# Nanobody designs against an autophagy-related protein

The target is an autophagy-related protein from a eukaryote.

Target sequence: MAKSSFKMEHPLERRQAEAARIREKYPDRIPVIVERAEKSDVPEIDKKKYLVPADLTVGQFVYVVRKRIKLSPEKAIFIFVKNMLPPTAAIMSGVYEEYKDEDGFLYMSYSGENTFGMMI

Starting nanobody (VHH), numbered sequentially along the chain: QVQLQESGGGLVQAGGSLRLSCATSTHLSNLQFVAWFRQAPGKEREFVAVLLIGYNRTDYANSVKNRFTISRDNAKNTVYLQMNSLKPEDTAVYYCAALLLGRPITKNLDNANWGQGTQVTVSS

The predicted pose of the binder on its target:
Amino acid sequence: MAKSSFKMEHPLERRQAEAARIREKYPDRIPVIVERAEKSDVPEIDKKKYLVPADLTVGQFVYVVRKRIKLSPEKAIFIFVKNMLPPTAAIMSGVYEEYKDEDGFLYMSYSGENTFGMMI
Amino acid sequence: QVQLQESGGGLVQAGGSLRLSCATSTHLSNLQFVAWFRQAPGKEREFVAVLLIGYNRTDYANSVKNRFTISRDNAKNTVYLQMNSLKPEDTAVYYCAALLLGRPITKNLDNANWGQGTQVTVSS
Repeated sequence: MAKSSFKMEHPLERRQAEAARIREKYPDRIPVIVERAEKSDVPEIDKKKYLVPADLTVGQFVYVVRKRIKLSPEKAIFIFVKNMLPPTAAIMSGVYEEYKDEDGFLYMSYSGENTFGMMI
Repeated sequence: QVQLQESGGGLVQAGGSLRLSCATSTHLSNLQFVAWFRQAPGKEREFVAVLLIGYNRTDYANSVKNRFTISRDNAKNTVYLQMNSLKPEDTAVYYCAALLLGRPITKNLDNANWGQGTQVTVSS
């Protein structure tokens, strides 16, 4: 199991309680943890926890992450869940239901376009 | 099972061009990516280029950047590798690999489907 920084900083019980609280208070939102993949050349994100509209597409969420890290317009990022690239047209609520962690958060990582070849 | 078939290899003089094709048995939209690798005798297989299907983005090995271009034709379920300004160092068997949506990405692409390879020989 690759440990995320968020998982290392917060015990399971606290993560479970927080995800449950978010889902109860905001039932139309998806609790997502976003972290930079190791050895990526793109900026590290300063905020990891997002409440994402359930009907947002993966592609739209990629845009949100791009804006948050202030990435140059010519550069791209790719977002992974459980070492897979979800389809950009997939709906975040669907991705959440299929790949959510035992703690109730959906964990995603991002990497830059110039590092994908090194990953494979 | 996804089947991949490379074609377009051959003998070409240095400075020349060649276009490789990787025909897939499935719609490209069912794939996370299609990648090209190459292997010369006595050497390890090395990454050449990748097309990330859903993102429509590409990445290249430094040794081929600005000389090789990866592209696609969705109607033909085919990915291409345009190789320009070929050098003797580009001589190798070229393989395509594709990973279905939902399969984990691994370093050796153990979950990917691979073609049989096509020989490219660049003479001085």

All structures and binding effects described here are computed predictions, not measurements.

## Q32F

Q32F, in the binder's CDR1, is predicted to weaken binding greatly. The glutamine lies against target L85 and hydrogen-bonds to its backbone, while the mutant cannot be placed on the target with confidence. A phenyl ring cannot make that bond and may also be too bulky.

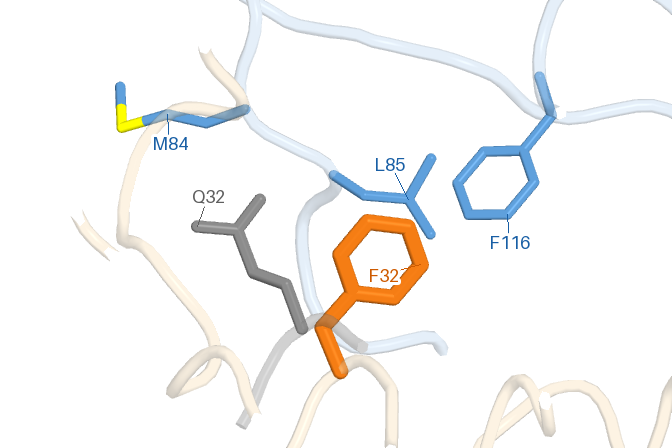
Q32F near target M84, L85 and F116, with the old side chain gray, the new one orange and target residues blue. In every panel, a dashed line is a polar contact in that particular model; a bond that most other predictions lack is treated as absent in the text.

## L109G

With L109G in CDR3, predicted binding is reduced. The leucine rests on target I120, which glycine hardly reaches. Binder I105 picks up contact with I120, but apparently does not make up for the lost hydrophobic side chain. Binder D59 also loses its hydrogen bond to the backbone of target G117.

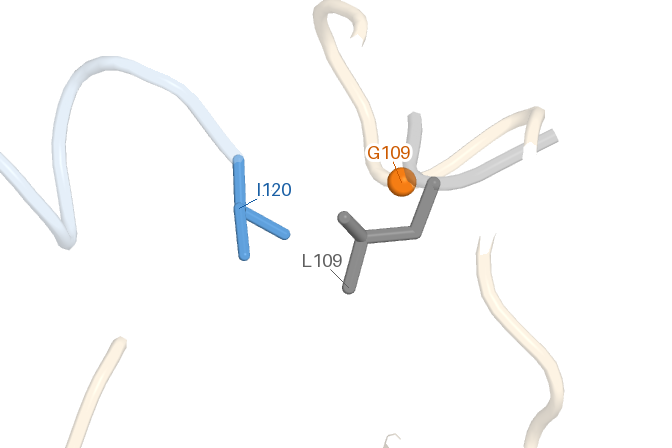
L109G beside target I120.

## L52F/R103K

Predicted affinity rises with L52F/R103K, and this design becomes the baseline. In CDR2, F52 keeps the leucine's contacts with target F78 and F116 and adds L85. In CDR3, residue 103 only grazes target M84 as either arginine or lysine. Wider hydrophobic contact at 52 could explain the gain, but neither mutation is tested alone.

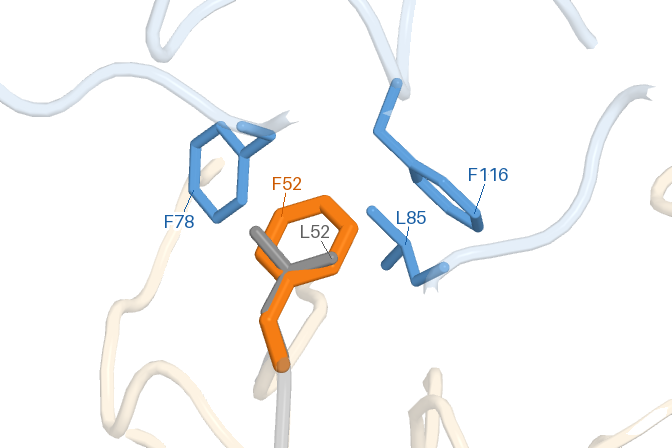
L52F among target F78, L85 and F116.

## Y55W

Y55W in CDR2 is predicted to strengthen binding and is carried forward. The tyrosine contacts target V62, F78, L85 and T88 and hydrogen-bonds to the backbone of I79. Tryptophan keeps those four contacts, also packs against I79, and bonds to the backbone of P86 instead. The larger ring probably fills this mostly hydrophobic site better while still offering a hydrogen-bond donor.

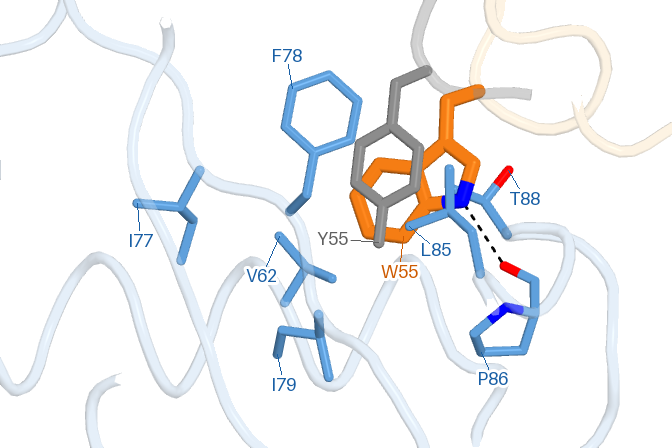
Y55W with target V62, F78, I79, L85, P86 and T88.

## R57I

The modelled interaction gets weaker with R57I in CDR2, so arginine stays. Both side chains lie against target A76 and F78, and the contacts do not explain the loss. Charge may matter: R57 forms a salt bridge with target E113 in the starting design, though not in the current baseline.

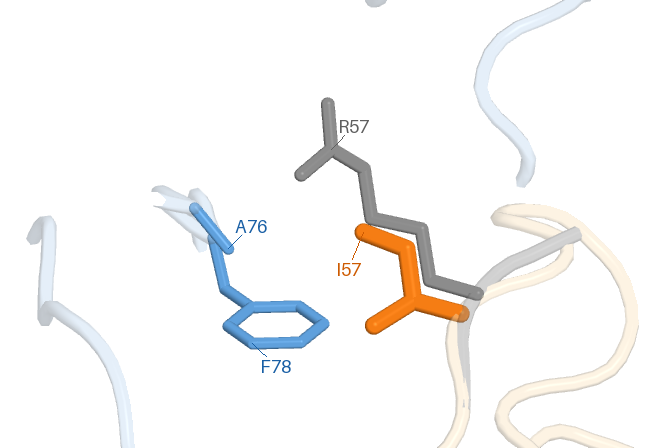
R57I next to target A76 and F78.

## D59Y

D59Y, also in CDR2, is predicted to be very harmful. The aspartate only brushes target E113 and N114, and the tyrosine only brushes E113 and G117. These slight contacts leave so large an effect unexplained, although a small polar residue may suit this spot better than a bulky ring.

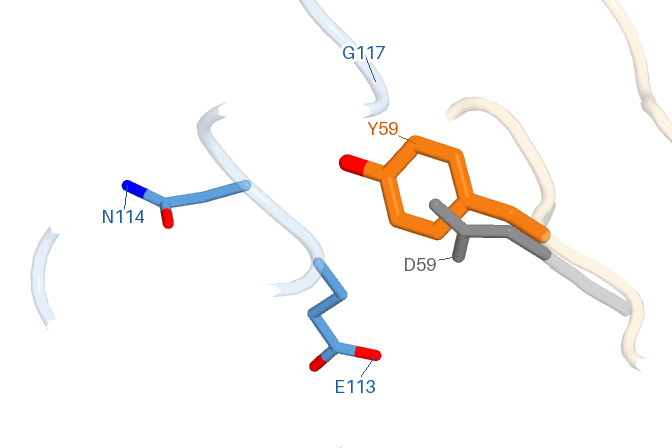
D59Y near target E113, N114 and G117.

## F52I

Predicted binding is improved by F52I, which joins the baseline. Isoleucine gives up target L85 but keeps F78 and F116. Around it, binder F33 and framework F47 gain contact with target I120, and F47 also with G117, while binder A35, F37 and F47 leave F116. The compact side chain may let this hydrophobic cluster settle more favorably, so reaching more residues from position 52 is not necessarily an advantage.

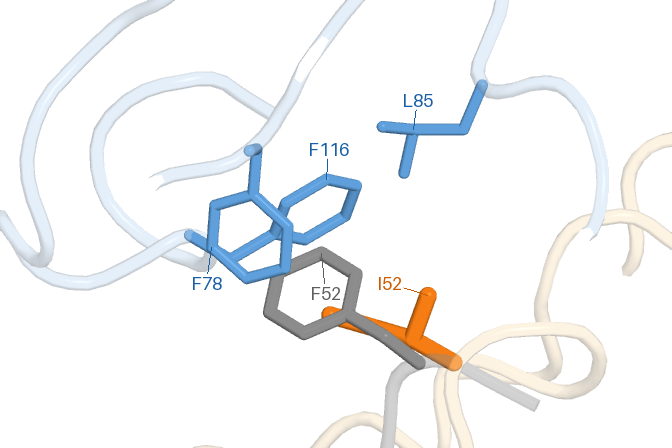
F52I among target F78, L85 and F116.

## I105P

I105P in CDR3 is predicted to weaken binding and is not kept. The isoleucine sits against target F80, M84 and L85, and its backbone hydrogen-bonds to that of N83. Proline loses all of these and contacts T115 instead, and binder Q32 loses its bond to target L85. Proline's rigid ring and missing backbone NH probably disturb how the loop meets the target.

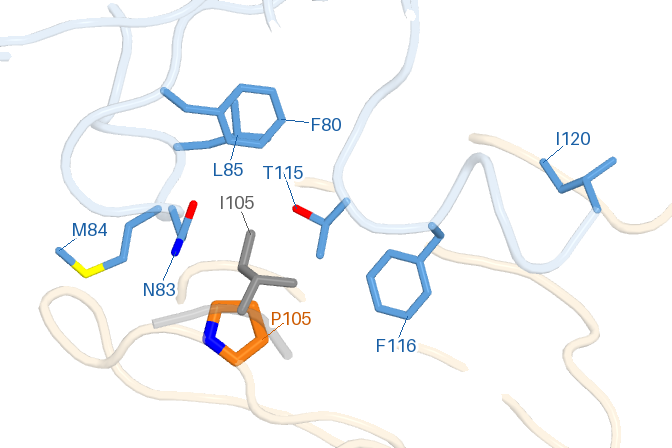
I105P with target F80, N83, M84, L85 and T115.

## W55V

Predicted affinity falls sharply with W55V. Of the tryptophan's partners on the target, valine keeps only F78, losing V62, I79, L85, T88 and the hydrogen bond to P86. The neighboring binder G54 also loses its backbone bonds to target T88. Valine seems too short to fill the site and hold the loop in place.

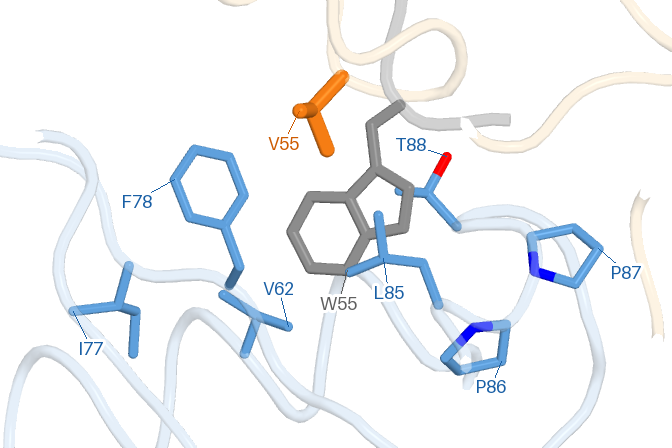
W55V with target V62, F78, L85, P86 and T88.

## F33Q/I52E

The modelled interaction gets much weaker with F33Q/I52E. In the baseline, F33 in CDR1 covers target F116 and I120, and I52 covers F78 and F116. The double mutant has no reliable docked position. Placing a polar and a charged side chain against this hydrophobic surface is the likely cause, though their effects cannot be separated.

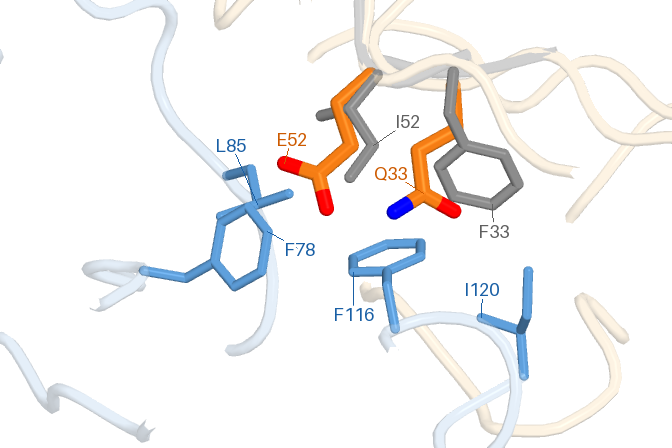
F33Q/I52E laid onto the earlier design's pose, with target F78, L85, F116 and I120.

## F33M

F33M is predicted to be harmless but no better, so the baseline keeps F33. Methionine gives up the ring's packing on target F116 and I120 and only skims L85 and F116. New contacts may compensate: binder I105 reaches target N83 and M119, and binder K107 reaches I120.

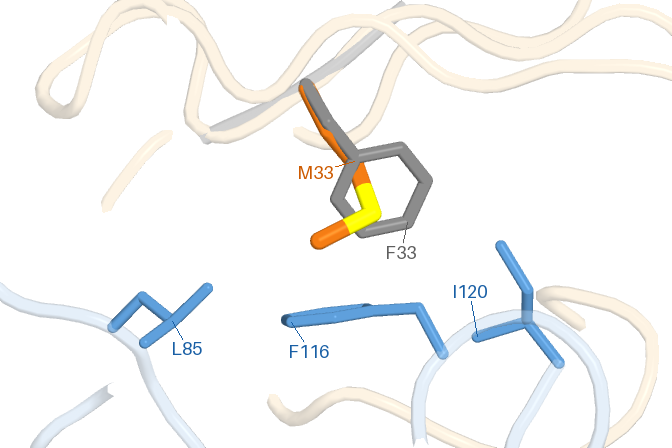
F33M near target L85, F116 and I120.

## W55I

With W55I, predicted binding is greatly reduced. Like valine, isoleucine contacts only target F78, and the hydrogen bonds from binder 55 to target P86 and from binder G54 to target T88 disappear. Hydrophobicity alone appears insufficient here without the reach of a large ring.

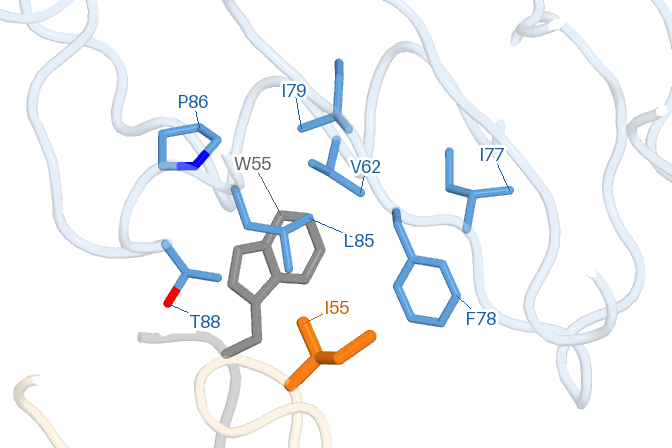
W55I with target V62, F78, I79, L85, P86 and T88.

## G102N

Predicted binding is essentially unchanged by G102N in CDR3, and the glycine stays. Both residues make only marginal contact with target M84 and Y99, which fits a position at the rim of the interface.

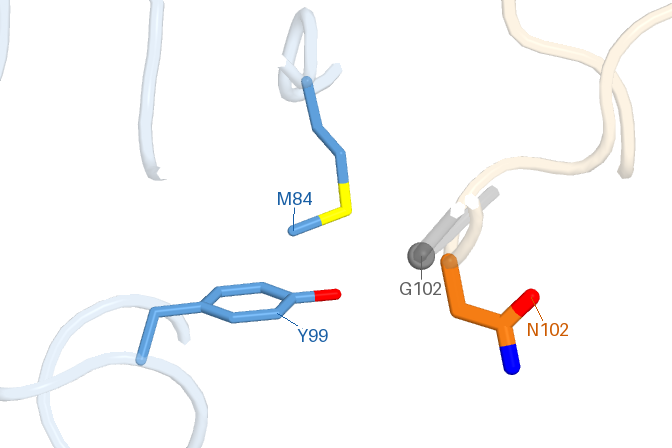
G102N near target M84 and Y99.

## W55Y/K103I

Predicted affinity falls with W55Y/K103I. Tyrosine retains target V62, F78 and T88 and hydrogen-bonds to the backbone of I79, but loses the packing on I79 and L85 and the bond to P86. Binder G54 drops one of its bonds to target T88. Residue 103 remains barely in contact with target M84. The earlier Y55W result points to position 55 as the likelier cause, although K103I may contribute.

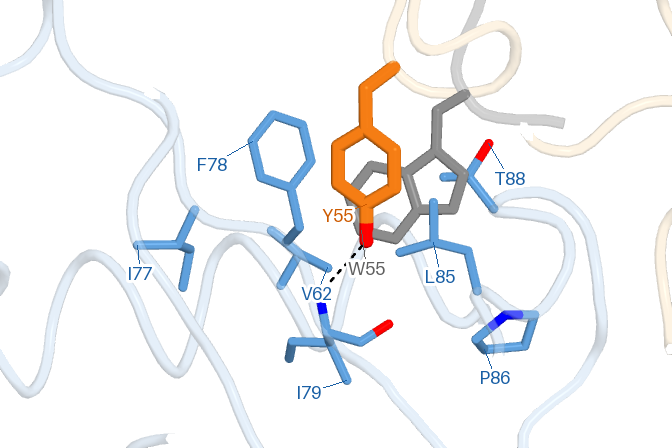
W55Y with target V62, F78, I79, L85, P86 and T88.

## Q32M/L109F

Q32M/L109F is predicted to weaken binding severely. M32 lies against target M84 and L85 but lacks the glutamine's hydrogen bond to the L85 backbone. F109 contacts target I120 as the leucine does, while binder F33 loses I120 and binder F47 loses target G117. The missing bond and crowding by the new ring are both possible causes, and this design cannot distinguish them.

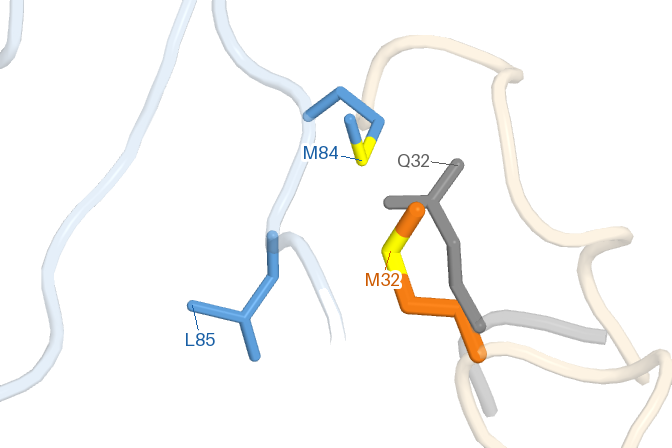
Q32M beside target M84 and L85.

## Q32Y

Q32Y is predicted to be strongly harmful. The glutamine contacts target M84 and bonds to the L85 backbone, whereas the mutant, like Q32F, yields no trustworthy complex. Adding a hydroxyl does not rescue the ring, which suggests that the site needs glutamine's slim shape and the placement of its amide.

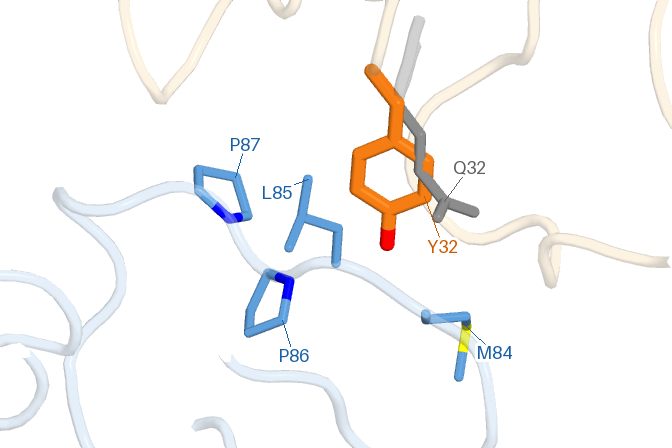
Q32Y near target M84, L85, P86 and P87.

## G54S/W55G

With G54S/W55G in CDR2, the modelled interaction gets far weaker. S54 still hydrogen-bonds to target T88, as the glycine does, and adds contact with P87, which binder L101 loses. G55 forfeits all of the tryptophan's interactions and merely grazes T88. Given W55V and W55I, removing the ring probably accounts for much of the loss, and the effect of G54S alone is unknown.

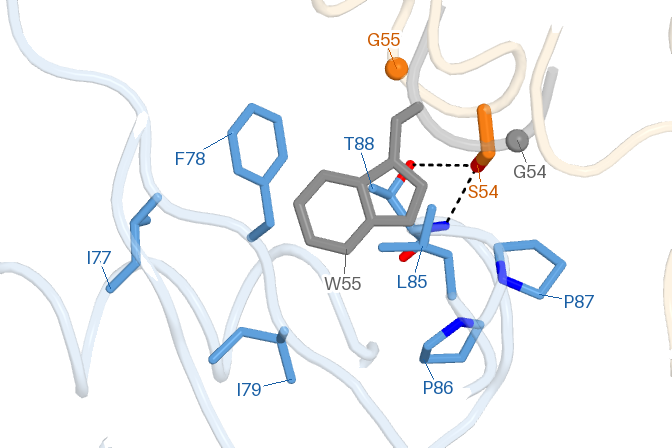
G54S/W55G with target F78, I79, L85, P86, P87 and T88.

## The resulting design

The best design carries L52I/Y55W/R103K relative to the start. Its predicted binding is greatly improved, and its interface is modelled with confidence.

Final sequence: QVQLQESGGGLVQAGGSLRLSCATSTHLSNLQFVAWFRQAPGKEREFVAVLIIGWNRTDYANSVKNRFTISRDNAKNTVYLQMNSLKPEDTAVYYCAALLLGKPITKNLDNANWGQGTQVTVSS

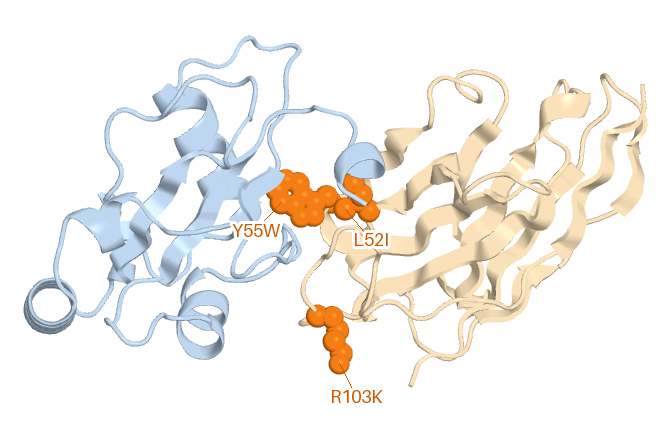
The final complex, with the target pale blue, the binder pale orange and the side chains that differ from the start as orange spheres.

## What this target wants from a binder

The predictions favor hydrophobic side chains of the right size, supported by hydrogen bonds to the target's backbone. Binder position 55 does best with a large aromatic ring spanning target V62, F78, I79, L85 and T88. Tryptophan is preferred to tyrosine, and valine and isoleucine do far worse. Binder position 32 favors glutamine, bonded to the backbone of target L85.

Against target F78 and F116, binder position 52 favors isoleucine over phenylalanine. Binder F33, F37, F47, V50 and L109 complete the hydrophobic cover around target F116 and I120, with methionine tolerated at 33. Binder I105 holds CDR3 against target F80, M84 and L85 and bonds to the backbone of N83. The predictions also favor keeping binder R57 and D59, the latter bonded to the backbone of target F116 and G117 in the final model, while position 102 accepts asparagine.

The binder changes to avoid are aromatic rings at 32, small or aliphatic residues at 55, isoleucine at 57, tyrosine at 59, proline at 105, glycine at 109, and polar residues at 33 and 52 together.